# Reading an interface one side chain at a time: a minibinder on elongation factor 1-beta

Target, elongation factor 1-beta (possibly one domain of it): MGEVVALIRVMPTNILDDNQMEELKDKVKSRIKEPARLARIDIKDIAFGLRALDVTVVVPDAEGGVDPIAEDISSIEGVESAEVIDVGRI

Binder, the 92-residue starting design: MSEEELRRRVEEIILEFVRTGDAERLEREFRRLLDEAGSEEGKRRVVAQFKEAMVALGLLLKRLARSRRERRRSERLFKNLRDVFIRVMQAQ

A model of the two together, with the target as the first chain:
Amino acid sequence: MGEVVALIRVMPTNILDDNQMEELKDKVKSRIKEPARLARIDIKDIAFGLRALDVTVVVPDAEGGVDPIAEDISSIEGVESAEVIDVGRI
Amino acid sequence: MSEEELRRRVEEIILEFVRTGDAERLEREFRRLLDEAGSEEGKRRVVAQFKEAMVALGLLLKRLARSRRERRRSERLFKNLRDVFIRVMQAQ
């Protein structure tokens, strides 16, 4: 019985400064609740000054549930999209 | 080539296209970058960076257009960019 590790790319609607990026990180953290856990959040330079959050979450295999997490994050004001871009089992 | 250097080179190629509308030059520079990559892994990194940069440009152009005229111009520009990308991918 294992866990699924997923990478969710969170794209803001606009270019955010460092303070705004930290605020977005906090909002994303608040949306990740048991049985899922947040493993890490990385800031990724995309292009033209636009940055994204690469959010790594771990979810119990039995729940099948990364998509609800991504959907919840996508509902945050100022988020353009939250897409699962990688999935692996551990 | 580092990921930061690759991103900057792709940005420069795309920004030149945004300034000039020169699709032929865009295509040549994209192909040149693919040739410089040399390896299959290097080529995959170049393609991935172009995709990411096009996504970012699309979002920013959508955000920055202030009039119907600007939106139409941005849409044409993006369509031409995507058409070049598709042409180069078909040749690979």
């Amino acid at each position: 019985m294992g866990e699924v590790v997923a990478l969710i790319r969170v794209m803001p609607t606009n270019i955010l400064d460092d303070n705004q990026m930290e605020e977005l990180k906090d909002k994303v953290k608040s949306r990740i609740k048991e049985p899922a856990r947040l493993a890490r959040i990385d800031i990724k330079d995309i292009a033209f000054g636009l940055r994204a959050l690469d959010v790594t979450v771990v979810v119990p295999d039995a729940e099948g549930g990364v998509d609800p997490i991504a959907e919840d994050i996508s509902s945050i004001e100022g988020v353009e999209s939250a897409e699962v871009i990688d999935v692996g089992r551990i | 080539m580092s990921e930061e250097e690759l991103r900057r080179r792709v940005e420069e190629i795309i920004l030149e296209f945004v300034r000039t509308g020169d699709a032929e030059r865009l295509e040549r520079e994209f192909r040149r970058l693919l040739d410089e990559a040399g390896s299959e892994e290097g080529k995959r990194r170049v393609v991935a960076q172009f995709k990411e940069a096009m996504v970012a440009l699309g979002l920013l152009l959508k955000r920055l257009a202030r009039s119907r005229r600007e939106r139409r111009r941005s849409e044409r520009l993006f369509k031409n960019l995507r058409d070049v990308f598709i042409r180069v991918m078909q040749a690979q």

Elongation factor 1-beta helps its partner GTPase exchange GDP for GTP during protein synthesis. Every structure and every effect on binding discussed here is computed, presumably a reasonable guess from a structure prediction model, and none of it is measured.

Let us look at the site first. The target offers strand residues Arg9, Met11, Pro12, Asp45, Ile46, Ala47, Leu50, Glu80, Glu83 and Ile85, with loop residues Thr13, Asn14, Ile15, Phe48 and Gly49 between them. It is a mostly greasy surface with charges dotted around it.

The binder meets it with two helices. On helix 1, Arg7 pairs with the target's Asp45, Glu11 hydrogen-bonds to the backbone of Phe48, and Ile14 and Leu15 rest against that same phenylalanine. On helix 3, Gln49 hydrogen-bonds to the backbone of Ile46, Glu52 forms a salt bridge with Arg9, Ala53 sits against Phe48, Ala56 against Ala47 and Leu50, Leu59 against Glu80, and Leu60 against Ile15.

In each round, one substitution is made in the reference, the best design so far, and compared with it. Try to answer before reading on.

## Ala53→Ser

Q: Ala53 lies on helix 3, facing the target's Phe48. Classify the predicted effect of Ala53→Ser on interface affinity: enhancing, neutral or detrimental?

A: Detrimental, by prediction. The alanine makes a snug contact with the ring of Phe48. The serine makes only light contact with Ile46, Ala47 and Phe48. Serine is barely larger than alanine but polar, and a likely reason for the loss is that a hydroxyl gains little beside such greasy neighbors. The starting design remains the reference.

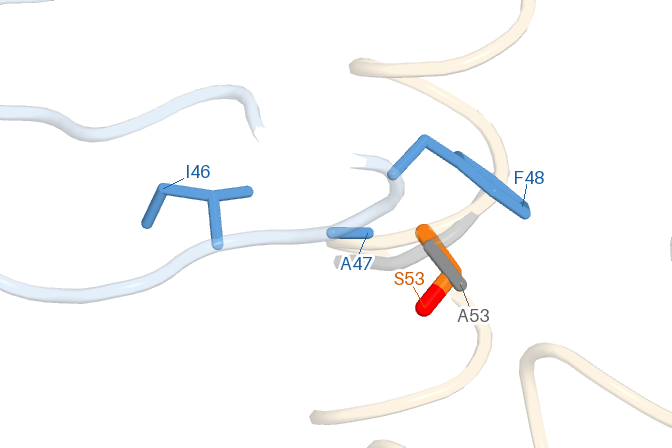
Close-up of Ala53→Ser on the binder, with the old side chain in gray, the new one in orange, and the target's Ile46, Ala47 and Phe48 in blue. Only one of the repeated predictions is pictured each time, with dashes for its possible hydrogen bonds; the discussion ignores those that don't recur across predictions.

## Leu59→Ile

Q: Leu59 is further along helix 3, and its one clear contact is with the target's Glu80. I'm worried that Leu59→Ile might wreck binding. Should I be?

A: No, it is predicted to enhance binding, and by a large margin. Leucine and isoleucine have the same atoms in a different arrangement, so greasiness is hardly the issue. What changes is the reach: the isoleucine keeps its contact with Glu80 and adds Met11 and Thr13. The gain probably comes from this broader contact, with the branch nearer the backbone suiting the surface better. The substitution is carried forward, and the reference now has Ile59.

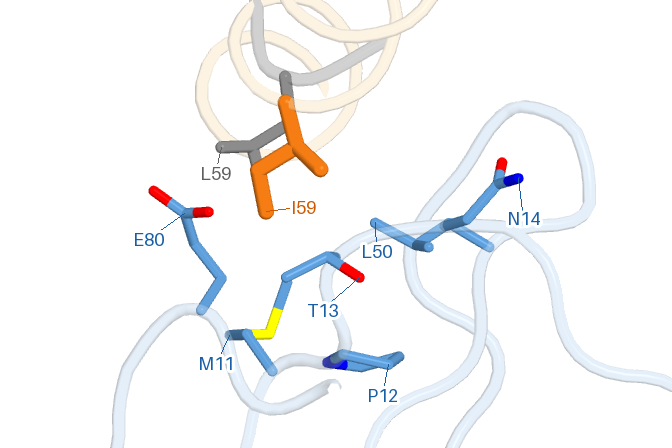
Close-up of Leu59→Ile on the binder, with the target's Met11, Pro12, Thr13, Asn14, Leu50 and Glu80.

## Arg63→Tyr

Q: One helical turn beyond Ile59, Arg63 lies against the target's Asn14. Is Arg63→Tyr a predicted upgrade over the reference?

A: No, it's a predicted downgrade. The tyrosine leaves Asn14, rests on Thr13 instead, and forms a hydrogen bond with Glu80. On paper that looks like a fair trade, perhaps even a good one, so the contacts do not explain the loss. It is a useful warning that a new hydrogen bond does not guarantee a better interface. Arg63 stays in the reference.

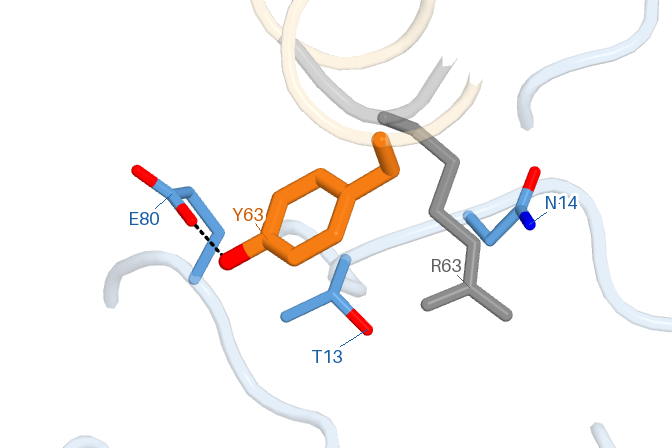
Close-up of Arg63→Tyr on the binder, with the target's Thr13, Asn14 and Glu80.

## Glu52→Asp

Q: Glu52 of helix 3 forms a salt bridge with the target's Arg9. Would the Glu52→Asp variant be expected to bind better or worse than the reference?

A: Neither; the prediction is about the same. Aspartate carries the same negative charge on a shorter side chain. It still pairs with Arg9, and it also settles against Ile46. With the charge pairing preserved, an even result is unsurprising, and the extra contact seems to add nothing noticeable. The reference keeps Glu52.

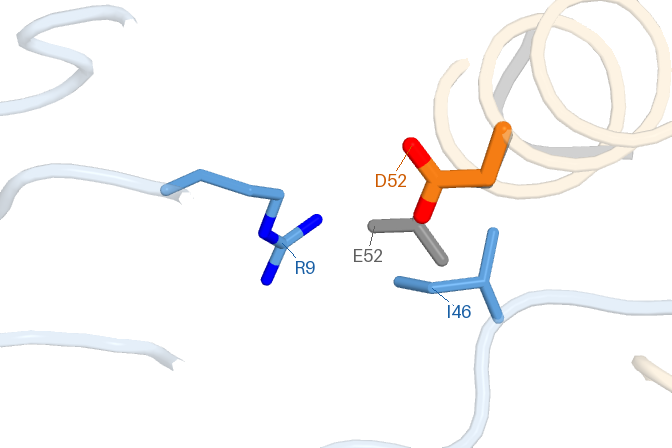
Close-up of Glu52→Asp on the binder, with the target's Arg9 and Ile46.

## Ile59→Val

Q: We return to position 59, where the reference has an isoleucine touching the target's Met11, Thr13 and Glu80. Is Ile59→Val a predicted upgrade?

A: No, a predicted downgrade. Valine is also branched next to the backbone, but it is one carbon shorter. It holds on to Thr13 and touches Leu50, while the contacts with Met11 and Glu80 disappear. The likely reason is size: the smaller side chain fills less of this spot. Taken with the earlier round, it suggests that both the shape and the length of isoleucine matter here. Ile59 stays.

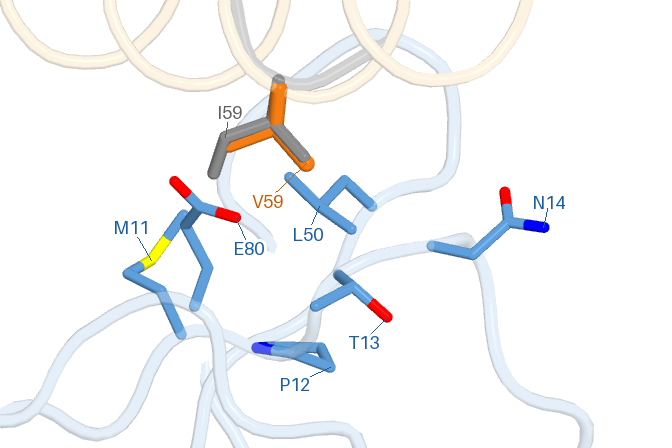
Close-up of Ile59→Val on the binder, with the target's Met11, Pro12, Thr13, Asn14, Leu50 and Glu80.

## Ala56→Gly

Q: Ala56, in the middle of helix 3, sits against the target's Ala47 and Leu50. Is the predicted binding lower or higher after Ala56→Gly?

A: Lower. Glycine has no side chain beyond a hydrogen, so the methyl group that met Ala47 and Leu50 is gone, leaving only faint contact with Ile46, Phe48 and Leu50. The missing methyl is probably part of the cost; glycine also makes a helix more flexible, which may add to it. Ala56 remains in the reference.

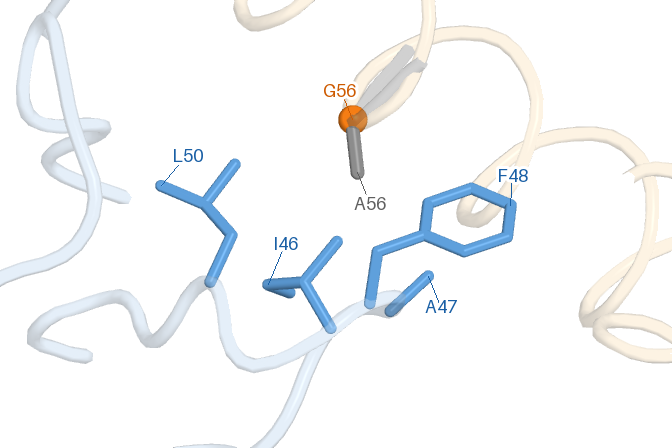
Close-up of Ala56→Gly on the binder, with the target's Ile46, Ala47, Phe48 and Leu50.

## Ala56→His

Q: If removing a methyl is one test of position 56, adding a ring is the opposite one. Classify the predicted effect of Ala56→His on affinity: enhancing, neutral or detrimental?

A: Detrimental, and by a large margin in the prediction. The alanine's neighbors are Ala47 and Leu50 on the target. For the histidine, the model cannot settle on a reliable placement, so its contacts cannot be described. A plausible reading is that a bulky, polar ring has no room where a small methyl fits. The reference still has Ala56.

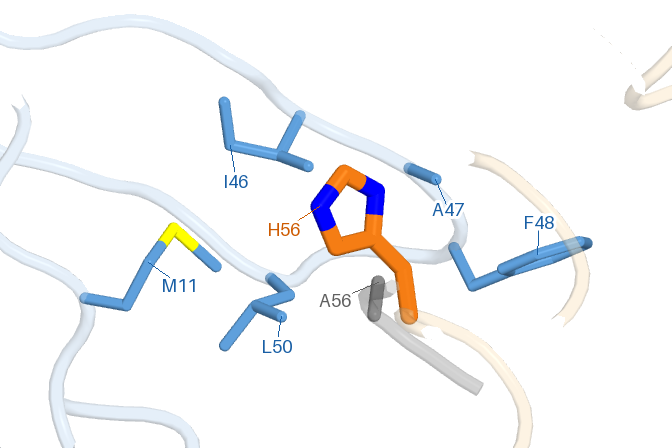
Close-up of Ala56→His on the binder, with the target's Met11, Ile46, Ala47, Phe48 and Leu50.

## Arg7→Ile

Q: Over on helix 1, Arg7 both touches the target's Asp45 and forms a salt bridge with it. I'm worried that Arg7→Ile might weaken binding. Should I be?

A: Yes, binding is predicted to worsen. The isoleucine still touches Asp45, but it has no charge with which to answer the aspartate. The lost salt bridge is the likely reason, since a greasy side chain beside an acid is a poor substitute for a positive one. Arg7 stays in the reference.

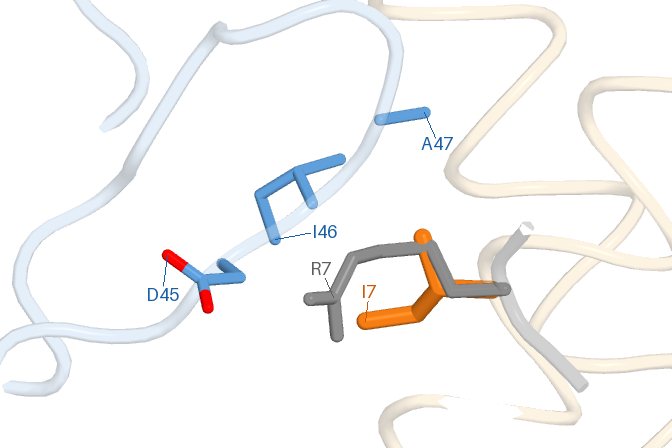
Close-up of Arg7→Ile on the binder, with the target's Asp45, Ile46 and Ala47.

## Glu52→Trp

Q: Position 52 comes up again, this time with a drastic change: the acid that pairs with the target's Arg9 becomes a large aromatic. Is Glu52→Trp a predicted upgrade over the reference?

A: Yes, it's a predicted upgrade, a plain one. The salt bridge goes, and in its place the tryptophan spreads over Arg9, Met11, Glu83 and Ile85. The surroundings shift too. Arg7 now touches Ile46, Lys51 forms a salt bridge with Glu83, and Val55 reaches Met11, while Ala53 loses Phe48 and Ala56 loses its close contact with Ala47. The broad aromatic surface probably outweighs the lost charge pair, though the neighbors' changes may contribute. This substitution is carried forward, so the reference now has Trp52 and Ile59.

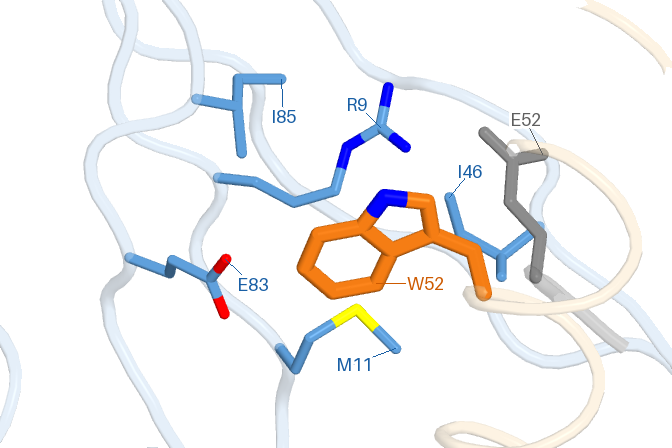
Close-up of Glu52→Trp on the binder, with the target's Arg9, Met11, Ile46, Glu83 and Ile85.

## Lys62→Arg

Q: Lys62 of helix 3 forms a salt bridge with the target's Glu80. Would the Lys62→Arg variant be predicted to bind better or worse than the reference?

A: Neither; about the same. Arginine is also positive, and it forms the same salt bridge with Glu80. One positive side chain appears to serve as well as the other here, most simply because the charge is what they share. The reference keeps Lys62.

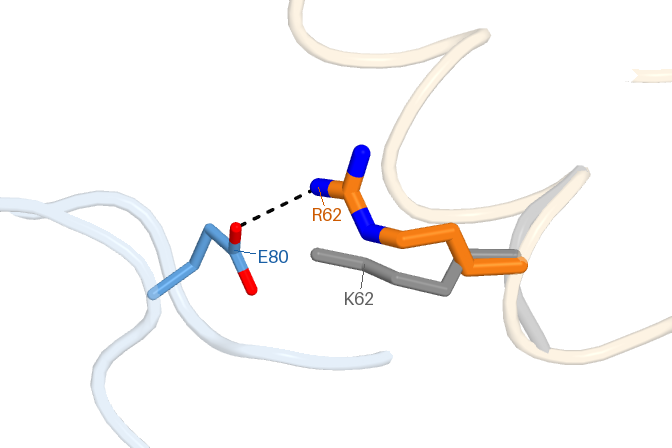
Close-up of Lys62→Arg on the binder, with the target's Glu80.

## Ala56→Pro

Q: In the current reference, Ala56 makes only light contact with the target's Met11, Ile46, Ala47, Phe48 and Leu50. Is Ala56→Pro a predicted upgrade?

A: No, a downgrade, and a large one in the prediction. Locally the proline looks good, with firmer contact to Ile46, Ala47, Phe48 and Leu50. Yet Ile59, one turn along, loses Met11, Leu50 and Glu80. Proline fits poorly in the middle of a helix, so a disturbed helix 3 is a likely cause. Better contacts at one residue can be paid for at another. Ala56 stays.

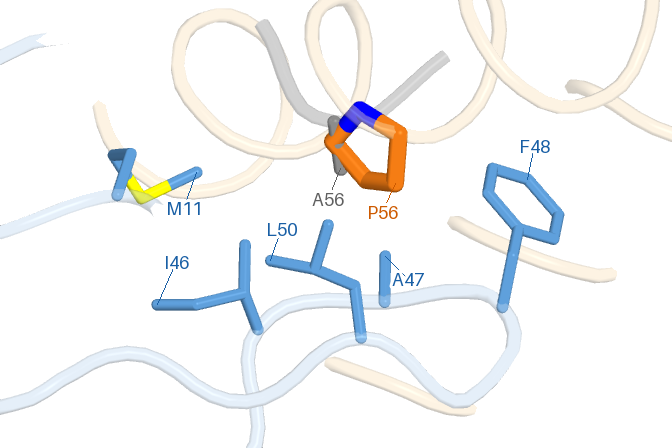
Close-up of Ala56→Pro on the binder, with the target's Met11, Ile46, Ala47, Phe48 and Leu50.

## Trp52→Arg

Q: Trp52 covers the target's Arg9, Met11, Glu83 and Ile85. Is the predicted binding lower or higher after Trp52→Arg?

A: Lower, by a large margin. The arginine gives up all of the productive contacts of the tryptophan and rests on Lys44 and Ile46, with its positive charge close to those of Arg9 and Lys44. Repulsion between like charges, added to the lost aromatic surface, is the probable reason. Elsewhere Ala53 regains Phe48 and Ala56 regains Ala47, but Lys51 loses Glu83, Val55 loses Met11 and Ile59 loses Leu50. Trp52 remains in the reference.

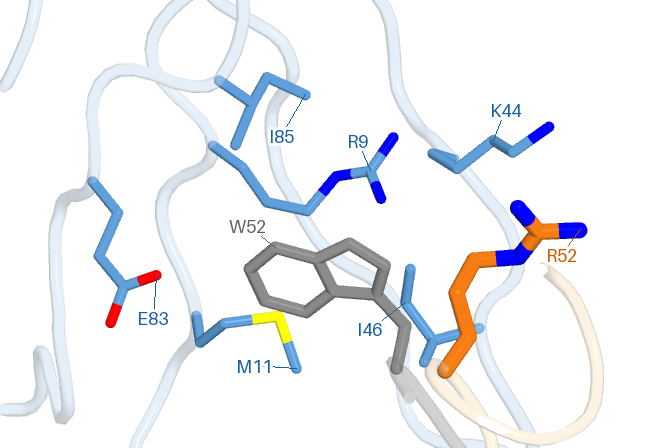
Close-up of Trp52→Arg on the binder, with the target's Arg9, Met11, Lys44, Ile46, Glu83 and Ile85.

## Asp83→His

Q: The binder's own Asp83 is on helix 4, with no steady contact to the target. Classify the predicted effect of Asp83→His: enhancing, neutral or detrimental?

A: Neutral, as far as the prediction goes. The histidine has no steady contact with the target either. A position this detached probably has little say in binding, even when its charge changes. The reference keeps Asp83.

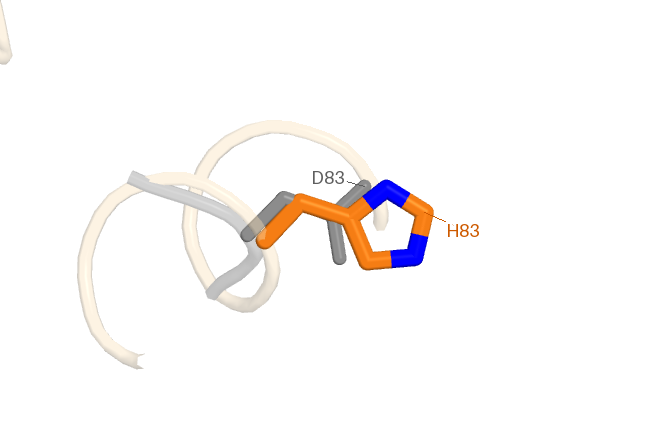
Close-up of Asp83→His on the binder, where no target residue is close enough to be drawn.

## Lys51→Met

Q: Lys51, beside Trp52, forms a salt bridge with the target's Glu83. I'm worried that Lys51→Met might break something important. Should I be?

A: No, it is predicted to leave binding about where it was. The methionine cannot pair with Glu83 and finds no steady contact of its own. The salt bridge therefore seems to contribute little, perhaps because it sits at an exposed edge. Compare Arg7, where losing a charge pair came with a predicted cost: salt bridges are not all worth the same. Lys51 stays.

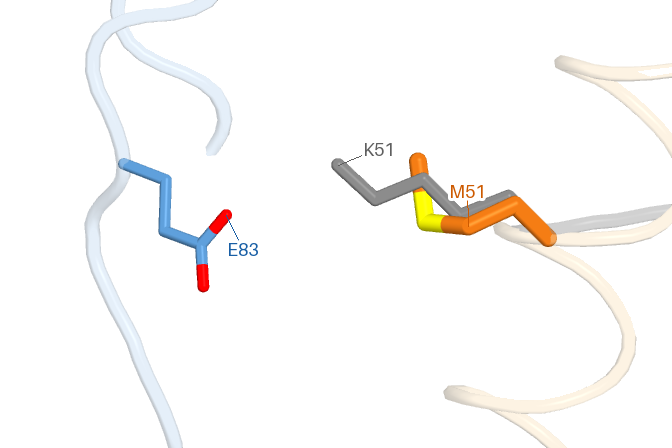
Close-up of Lys51→Met on the binder, with the target's Glu83.

## Arg63→Gln

Q: Arg63, which lies against the target's Asn14, gets a second look. Is Arg63→Gln a predicted upgrade over the reference?

A: No, it's a predicted sideways move. The glutamine keeps the contact with Asn14 and adds a hydrogen bond to the backbone of Thr13, yet the balance does not shift. Since the positive charge is gone without a penalty, charge is probably not what matters at this position. The reference keeps Arg63.

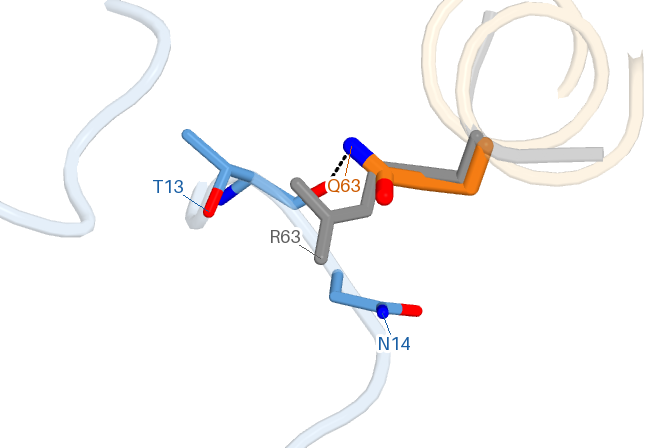
Close-up of Arg63→Gln on the binder, with the target's Thr13 and Asn14.

## Trp52→Phe

Q: Is any aromatic good enough at position 52? Would the Trp52→Phe variant be predicted to bind better or worse than the reference?

A: Worse than the reference. The phenylalanine still covers Arg9, Met11 and Ile85, but the contact with Glu83 is gone. Nearby, Leu60 exchanges Leu50 for Phe48. The smaller ring probably covers too little of the surface that tryptophan fills. The reference is unchanged.

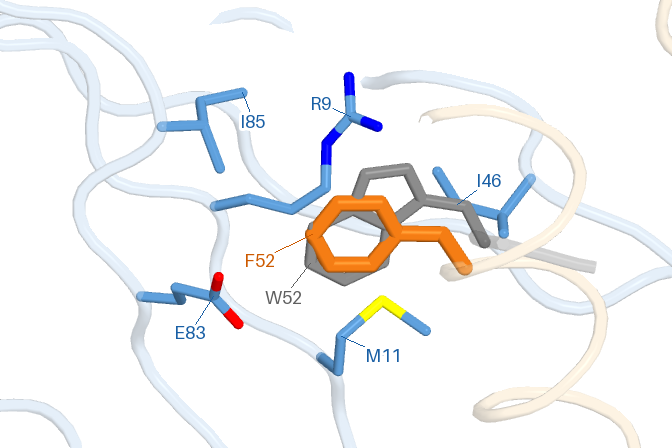
Close-up of Trp52→Phe on the binder, with the target's Arg9, Met11, Ile46, Glu83 and Ile85.

## The design that stands at the end

The best design overall is the start plus two substitutions, Leu59→Ile/Glu52→Trp, and it is predicted to bind far better than the starting design.

Final binder: MSEEELRRRVEEIILEFVRTGDAERLEREFRRLLDEAGSEEGKRRVVAQFKWAMVALGILLKRLARSRRERRRSERLFKNLRDVFIRVMQAQ

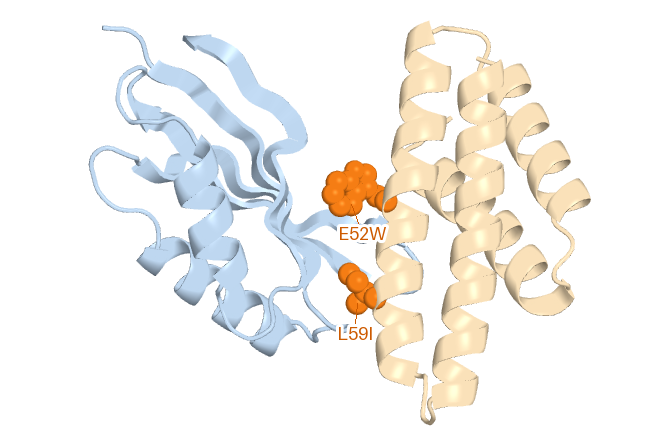
The whole final complex, with the target in pale blue, the binder in pale orange, and the changed side chains Trp52 and Ile59 as orange spheres.

## What this target wants from a binder

The predictions favor a greasy, well-filled helix 3. At position 59 they favor isoleucine, which in the final model touches the target's Met11, Thr13, Leu50 and Glu80; leucine and valine both fare worse. At position 52 they favor the full width of tryptophan over Arg9, Met11, Glu83 and Ile85. Phenylalanine falls short of it, an acid that pairs with Arg9 is serviceable but weaker, and a positive charge is best avoided.

Where the helix runs close to the target, small is favored. Position 56 wants alanine: glycine is worse, and histidine and proline are far worse. Position 53 also prefers alanine to serine.

Charges deserve a case-by-case view. Arg7 opposite Asp45 looks worth keeping. At position 62 either lysine or arginine satisfies Glu80, though no uncharged residue was tried. Lys51 appears dispensable, and position 63 accepts arginine or glutamine but not tyrosine, for reasons the contacts leave open.

Glu11, Ile14 and Leu15 around Phe48, and Gln49 at the backbone of Ile46, persist in the final model. They were never varied, so their importance is presumed rather than tested.